The target was ParA, a plasmid partitioning protein from the Pseudomonas syringae group, or possibly one domain of it. The binding site lay mostly on β-strands and adjoining loops, where acidic side chains sat among hydrophobic patches.

Target sequence: MSLHLCRIVDGELWIKSQRVCMPYPVDTFLLSGGKVLIRLEPSAGKVFNRNIFAILMTGEVLWQIDESPHGTQADKPFISLCCDDNDQIVVGCWNGVTYAVDAENGEIRVIQFDK

The starting binder was a nanobody: EVQLVESGGGVVQPGGSLRLSCAASGFTFSDYSMYWYRQAAGIERELIASIGKRGRTLYVDSVKGRFTISRDNSENTMYLQMNSLRAEDTGLYYCARDKSGSGSGERFPSGGYLYWGQGTLVTVSS

Backbone model:
Amino acid sequence: MSLHLCRIVDGELWIKSQRVCMPYPVDTFLLSGGKVLIRLEPSAGKVFNRNIFAILMTGEVLWQIDESPHGTQADKPFISLCCDDNDQIVVGCWNGVTYAVDAENGEIRVIQFDK
Amino acid sequence: EVQLVESGGGVVQPGGSLRLSCAASGFTFSDYSMYWYRQAAGIERELIASIGKRGRTLYVDSVKGRFTISRDNSENTMYLQMNSLRAEDTGLYYCARDKSGSGSGERFPSGGYLYWGQGTLVTVSS
């Protein structure tokens, strides 16, 4: 039901008739726990590592993901976003590390999966 | 069903070039970020390059300047152009697709967060 209320149009997230403004185009979204989770695709040459947000159905930003503390590359955005069978939010970072994300505040914890 | 089929691997001398292809089917290719991984014998798979659905590319330092990822959405195909190949580039090369929904909010089974191809072998030897 709430899935058809959310759309990406030309890189912009819409919740019903409200456009949610983001600093970069929205690449991917999913619904989890009554929230819209989105991953942005930063412009070429721009470092924007905290590229995942949780958006309330009202359009308000609930949280922005923590930056990964791992790896030596400065440009290390999150490159995947999914929800597993246990409703855990799972993100992959460019640095090769996989994290679980706290649904209430965007804090990350290392988990290990096949790369 | 999602299918990813790699091709273009082979035997090449150091300093040579290869172009790998990943033919995709079973999904709307243009809606997904795509990745190249490689695996040398006895070690875990390594993410080496990614391309976003809007064309943003990322590379690990060991391949920057030598490898170029690209995509042709009209042909449902991703490419990896590999130049200045070295012995340490030897391995099995996989393409992968993000399991995340592209605006659909899909949920994925437990396990990995990527779909994988079967791989194509690259051997760099004199």

All structures and outcomes here were predicted by computation, not measured. Numbering runs sequentially along each chain, and target residues are marked as ParA's. Each step mutated the best design so far, the template. Initially, CDR2 lay against ParA Asp27 and Glu41, CDR3 followed the strand around ParA Cys82, and binder Leu47, Ser50, Leu58 and Val60 gathered on ParA Trp94.

The first step, Gly52→Lys, Arg56→Tyr and Gly105→Arg, gave a poorer predicted binder. Arg56 in CDR2 had formed a salt bridge with ParA Asp75, which tyrosine cannot replace, and both glycines had grazed the target, perhaps leaving little room for long side chains. The variant could not be placed reliably, so the cause stayed uncertain.

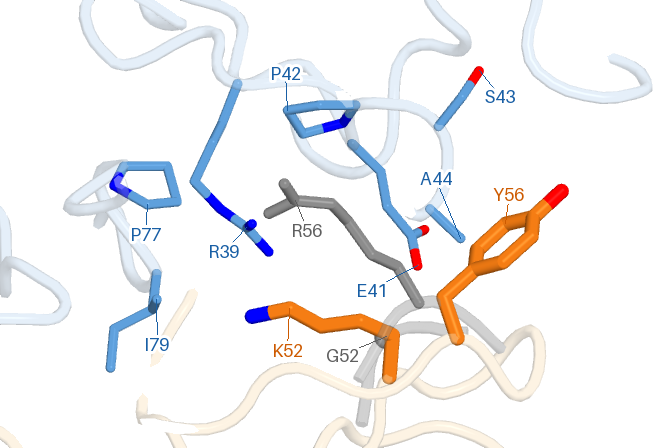
Arg56→Tyr and Gly52→Lys near ParA Glu41 and Pro42, with old side chains gray, new ones orange and target residues blue. The close-ups each come from a single predicted structure, whose polar contacts are dashed; the text counts only contacts that most of the models share.

Arg54→Lys with Arg107→Leu was expected to reduce affinity. Arg54 had rested on ParA Pro25 and Glu41, while Arg107 in CDR3 had paired with ParA Asp87. No dependable pose emerged, but leucine necessarily gave up that charge pairing.

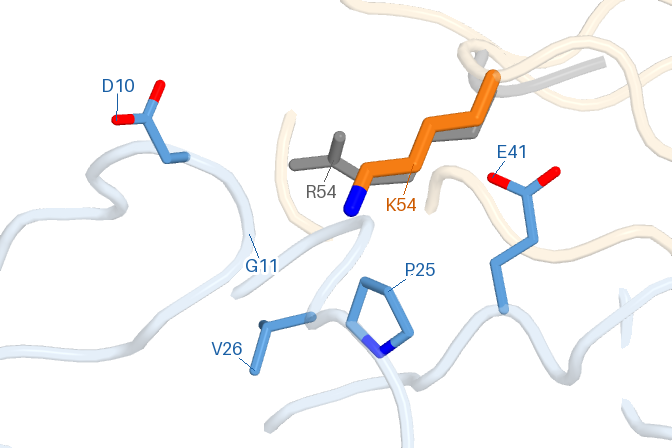
Arg54→Lys, overlaid on the template's pose, near ParA Pro25 and Glu41.

With Gly52→Lys, Phe108→Leu and Tyr113→Glu, the modelled interface deteriorated. Tyr113 in CDR3 had covered ParA Cys82, Val90 and Thr98, a largely nonpolar patch, and Phe108 had bonded backbone to backbone with ParA Cys83. The new contacts were unresolved, and no single mutation could be blamed.

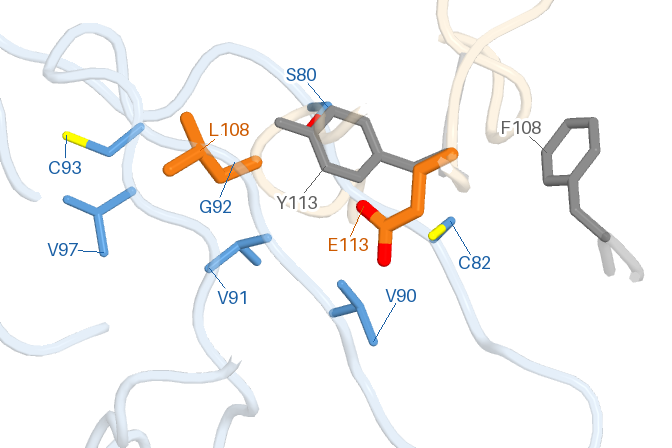
Phe108→Leu and Tyr113→Glu, overlaid on the template's pose, near ParA Cys82 and Val90.

Ser100→Leu, Gly101→Tyr and Ser110→Glu, all in CDR3, made a poorer predicted binder with no settled pose. Leucine lacks the hydroxyl that Ser100 had offered to the backbone of ParA Leu81, and a glutamate at position 110 may have been repelled by nearby ParA Asp85.

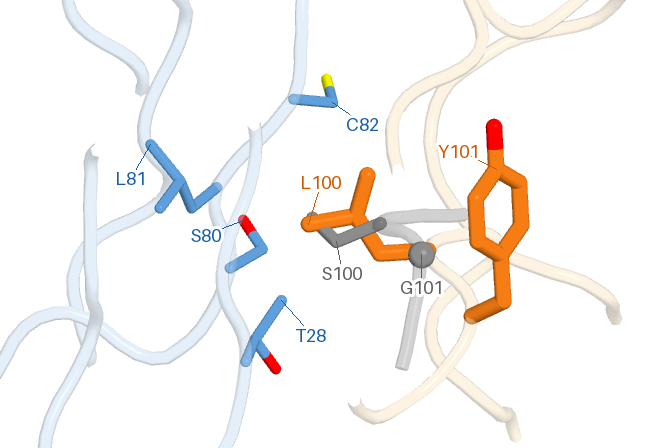
Ser100→Leu and Gly101→Tyr near ParA Thr28 and Leu81.

Lys53→His, Ser100→Thr and Pro109→Val left predicted affinity about the same, and the template stood. Like the lysine, His53 lay against ParA Asp27 and hydrogen-bonded to that residue. Thr100 lost the bond to ParA Leu81, suggesting it was dispensable, and Val109 gave up only a glancing contact.

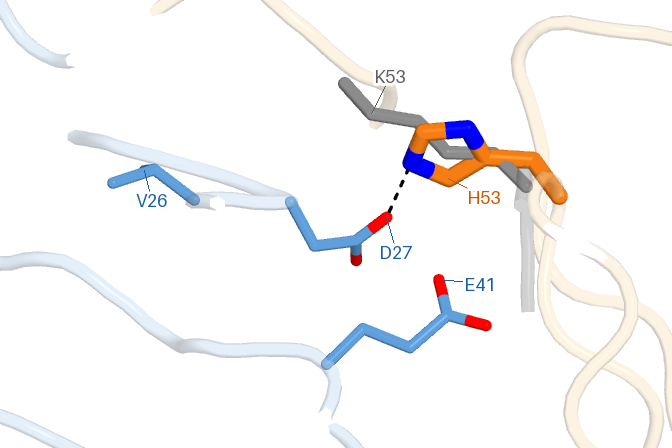
Lys53→His beside ParA Asp27.

Ser100→Arg with Phe108→Ser was also roughly neutral in the model and was not kept. Arg100 spread over ParA Thr28, Leu81 and Cys82 but approached the positive ParA Arg39, which lost its salt bridge to binder Asp98. Ser108 exchanged the backbone bond to ParA Cys83 for contact with ParA Cys82, and binder Lys53 gained a salt bridge to ParA Asp27. Gains and losses plausibly cancelled.

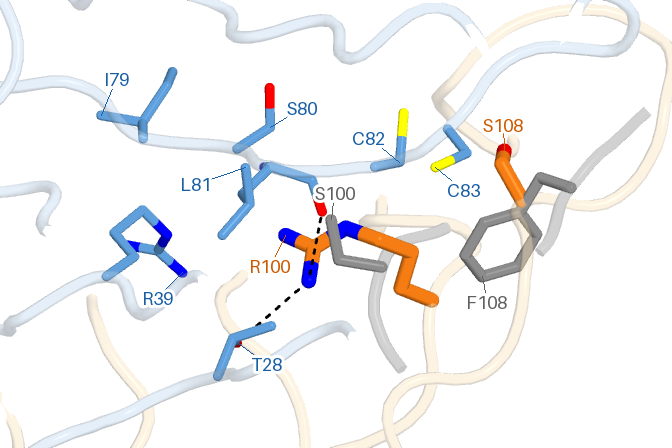
Ser100→Arg and Phe108→Ser near ParA Arg39, Leu81 and Cys82.

Arg56→His with Tyr113→Arg was expected to enhance affinity, and this variant became the template. His56 stayed against ParA Glu41 and Pro42 without the salt bridge to ParA Asp75, while Arg113 made no lasting contact. Elsewhere, Lys53 gained a salt bridge to ParA Asp27 and Asp98 lost its own to ParA Arg39. These changes, mostly losses, did not readily explain the gain.

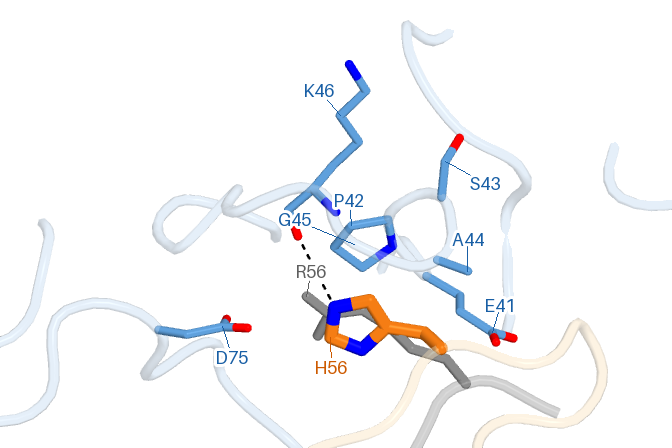
Arg56→His near ParA Glu41, Pro42 and Asp75.

Ser33→Ala, Gly52→Ser and the reversion Arg113→Tyr produced a far poorer predicted binder. Ser33 in CDR1 and Gly52 had only brushed ParA Asp27 and Glu41, respectively, and Arg113 had lacked a steady partner. With no trustworthy new pose, the contacts left the drop unexplained.

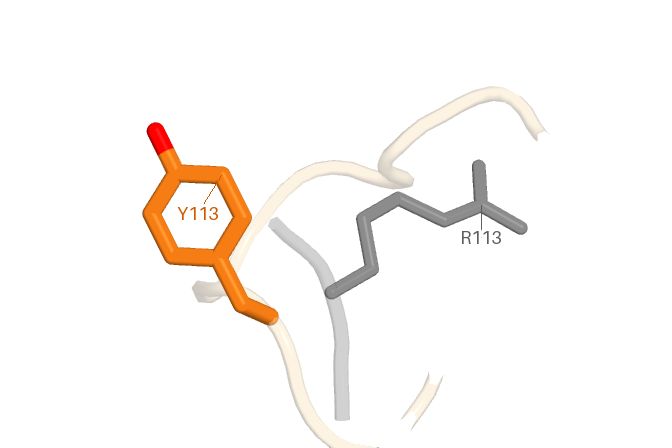
Arg113→Tyr, overlaid on the template's pose, with no target residue close enough to draw.

The modelled interface deteriorated after Ser100→Thr, Ser102→Lys and Arg107→His. None of the new side chains held on to the target. The serines had touched it only lightly, so the likeliest cost was Arg107's salt bridge to ParA Asp87, which a shorter, mostly neutral histidine would struggle to make.

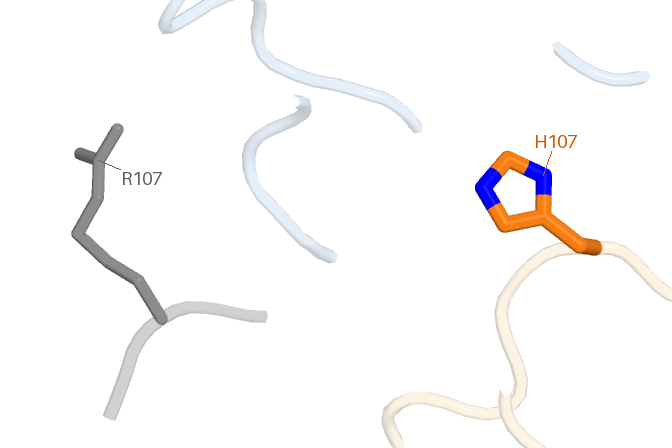
Arg107→His, with the template overlaid on the variant's pose and no target residue close enough to draw.

Gly55→His, Leu58→Tyr and Ser100→Gln were expected to reduce affinity sharply. The backbone of Gly55 had bonded to ParA Glu41, and Leu58 had nestled among ParA Asp75, Pro77 and Trp94. Bulky rings may have disturbed this part of CDR2, though the pose was too uncertain to tell.

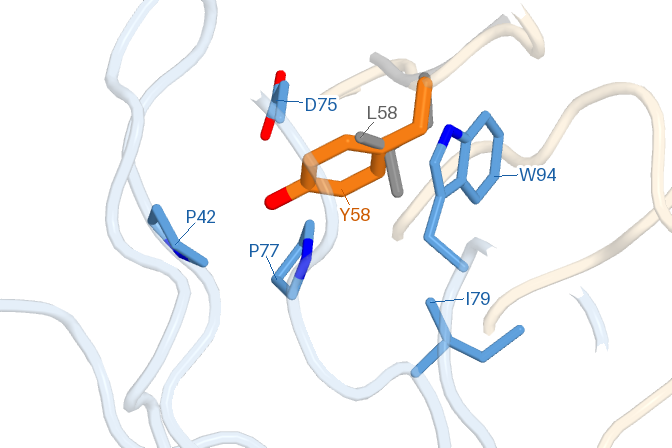
Leu58→Tyr near ParA Asp75, Pro77 and Trp94.

Gly52→Ser, Lys53→Arg and Leu114→Ala gave a far better predicted binder, which became the template. Where glycine had merely grazed ParA Glu41, Ser52 hydrogen-bonded to both ParA Asp27 and Glu41. Arg53 lacked the lysine's salt bridge, but the pose shifted, and its backbone and that of Arg54 now bonded to ParA Asp27. Surrounding this carboxylate with hydrogen-bond donors probably helped, although the mutations were not tested separately. Position 114 had no steady contact before or after. On ParA Trp94, binder Val60 gained contact as Ser50 lost it.

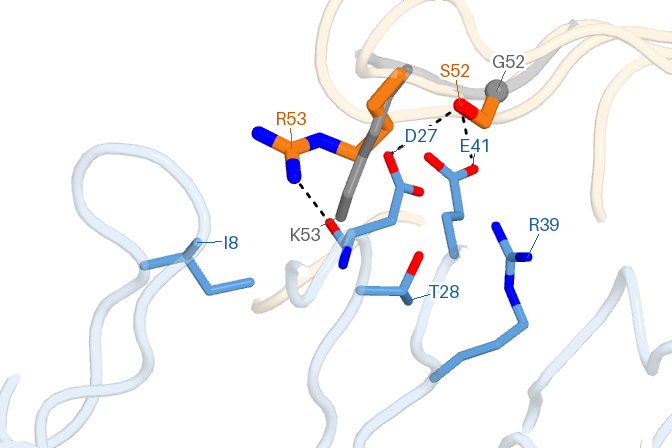
Lys53→Arg and Gly52→Ser near ParA Asp27 and Glu41, with the preceding template overlaid on the variant's pose.

With Glu106→Asp and Phe108→Leu, the modelled interface deteriorated badly. Glu106 had been peripheral, but Phe108 had lain across ParA Cys82, Cys83, Asp84 and Val90, pairing its backbone with the target's. Leu108 kept only the packing against ParA Cys82 and Asp84. CDR2 also lost hydrogen bonds to ParA Asp27, so the ring may have steadied the whole pose.

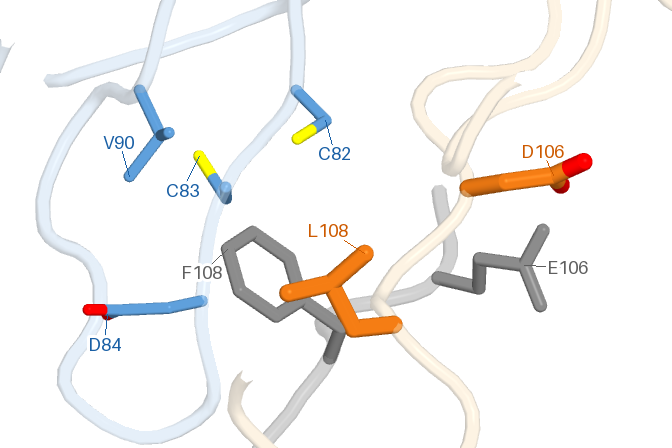
Phe108→Leu and Glu106→Asp near ParA Cys82, Asp84 and Val90.

A much poorer predicted binder came from His56→Val, Leu58→Val and Ser100→Val. His56 had leaned on ParA Glu41, Leu58 on ParA Trp94, and Ser100 on ParA Leu30 and Cys82. Short, β-branched valines may have fitted these surfaces badly, but no reliable pose showed how.

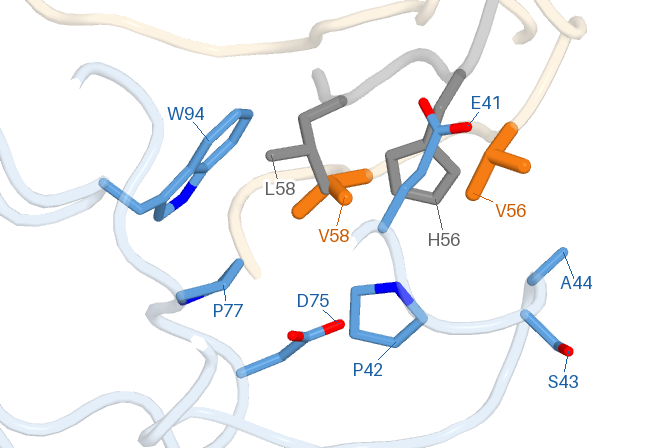
His56→Val and Leu58→Val near ParA Glu41 and Trp94.

The reversions Arg53→Lys and His56→Arg were expected to reduce affinity greatly. Arg56 gained a salt bridge to ParA Glu41 and Lys53 still touched ParA Asp27, but the pose moved, and Ser52 and the backbones at positions 53 and 54 lost their bonds to that aspartate. Ser52 was apparently not enough to hold the arrangement.

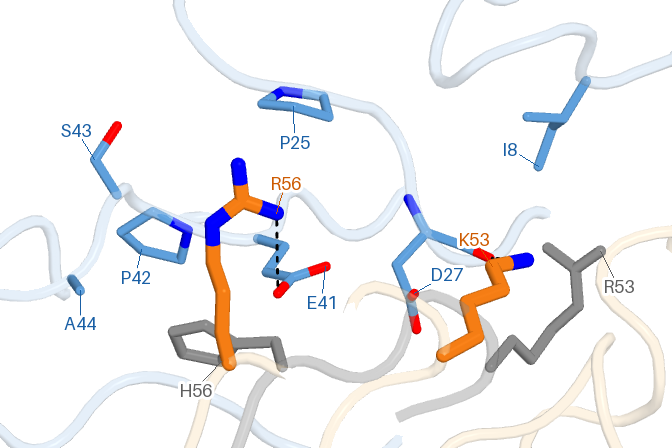
His56→Arg and Arg53→Lys near ParA Asp27 and Glu41.

After Arg107→Trp, Phe108→Ile and Ser110→Asn, the modelled interface deteriorated severely. This stretch of CDR3 had gripped ParA Cys82 through Asp85, with Arg107 also reaching ParA Asp87 and the backbone of ParA Leu31. The variant could not be placed with confidence, plausibly because both the charge at 107 and the ring at 108 were gone.

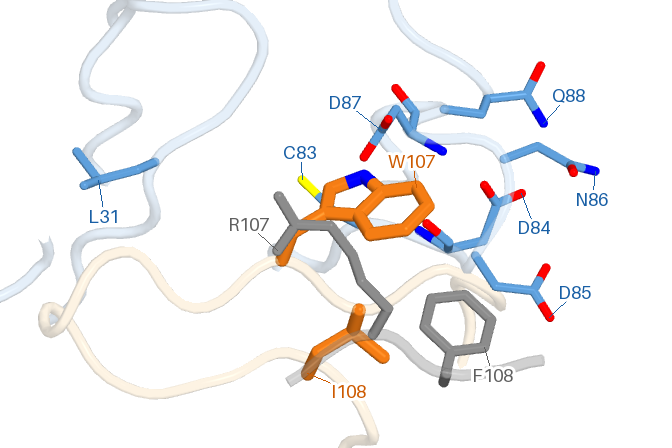
Arg107→Trp and Phe108→Ile, overlaid on the template's pose, near ParA Cys83, Asp85 and Asp87.

His56→Ile, Lys99→Arg and Ser100→Gln made a far poorer predicted binder. Ile56 still met ParA Glu41 and added ParA Ala44, but Arg99 left ParA Cys82 and Gln100 only skimmed it. The pose shifted, breaking the bonds from Tyr35 to the ParA Ile79 backbone and from Ser52 to ParA Asp27. A new salt bridge from Arg53 to that aspartate evidently did not compensate.

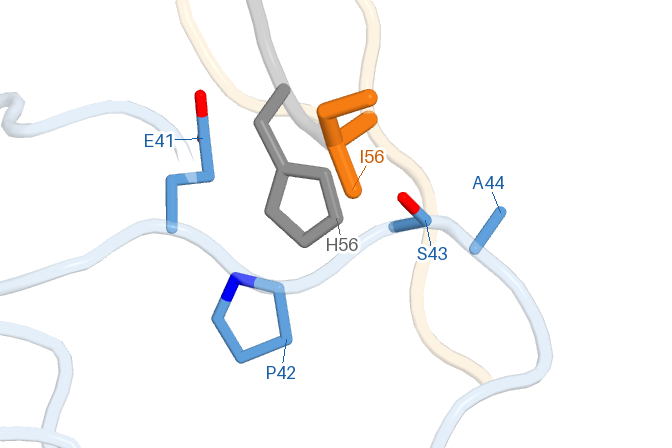
His56→Ile near ParA Glu41 and Ala44.

Arg53→Asn, Ser100→Asn and Ser104→Gly were expected to reduce affinity steeply. Ser104 had scarcely reached ParA Leu3, so disruption of Arg53 on ParA Asp27, or of Ser100 on ParA Leu30 and Cys82, seemed the likelier cause. The new pose was too doubtful to decide.

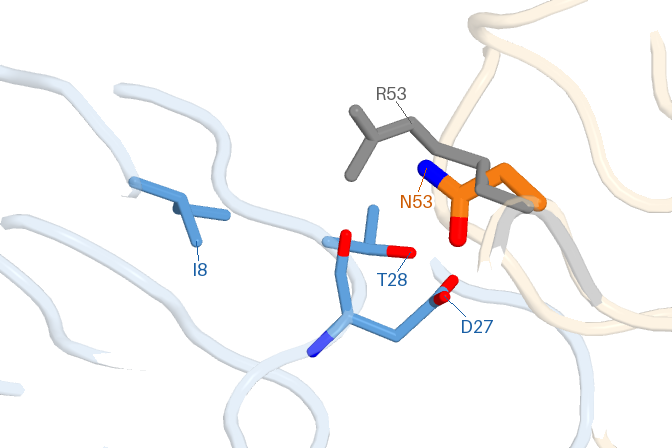
Arg53→Asn, overlaid on the template's pose, near ParA Ile8, Asp27 and Thr28.

The best design, a far better predicted binder than the start and one with a confidently modelled interface, carried Gly52→Ser, Lys53→Arg, Arg56→His, Tyr113→Arg and Leu114→Ala.

Final sequence: EVQLVESGGGVVQPGGSLRLSCAASGFTFSDYSMYWYRQAAGIERELIASISRRGHTLYVDSVKGRFTISRDNSENTMYLQMNSLRAEDTGLYYCARDKSGSGSGERFPSGGRAYWGQGTLVTVSS

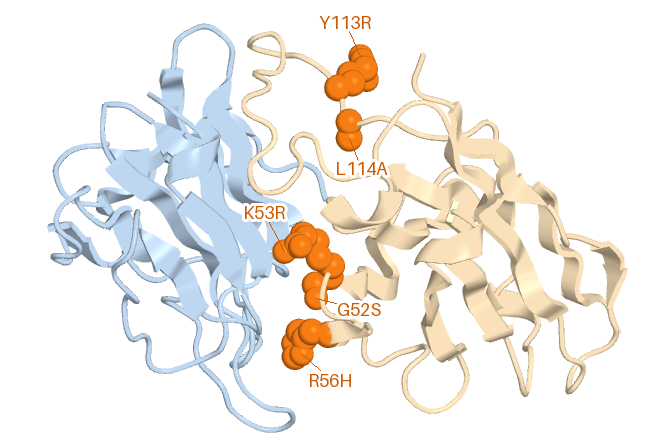
The final complex, with ParA pale blue, the binder pale orange and side chains that differ from the start as orange spheres.

The predictions favored a CDR2 that supplied hydrogen bonds to ParA Asp27 and Glu41: a small hydroxyl at 52 together with arginine at 53, supported by Arg54 and His56. In CDR3 they favored a long cation at 107 for ParA Asp87, an aromatic ring at 108 over ParA Cys82 and Val90, and, in the final pose, a small serine at 100. Binder Leu47, Leu58 and Val60 provided aliphatic cover for ParA Trp94, and Tyr35 held ParA Ile79.

They disfavored variants that put lysine at 52, removed the charge at 107, made 108 aliphatic or replaced Leu58, although each of these came with other mutations. Extra salt bridges were no substitute for the hydrogen bonds around ParA Asp27, since every variant that made that trade was a far poorer predicted binder.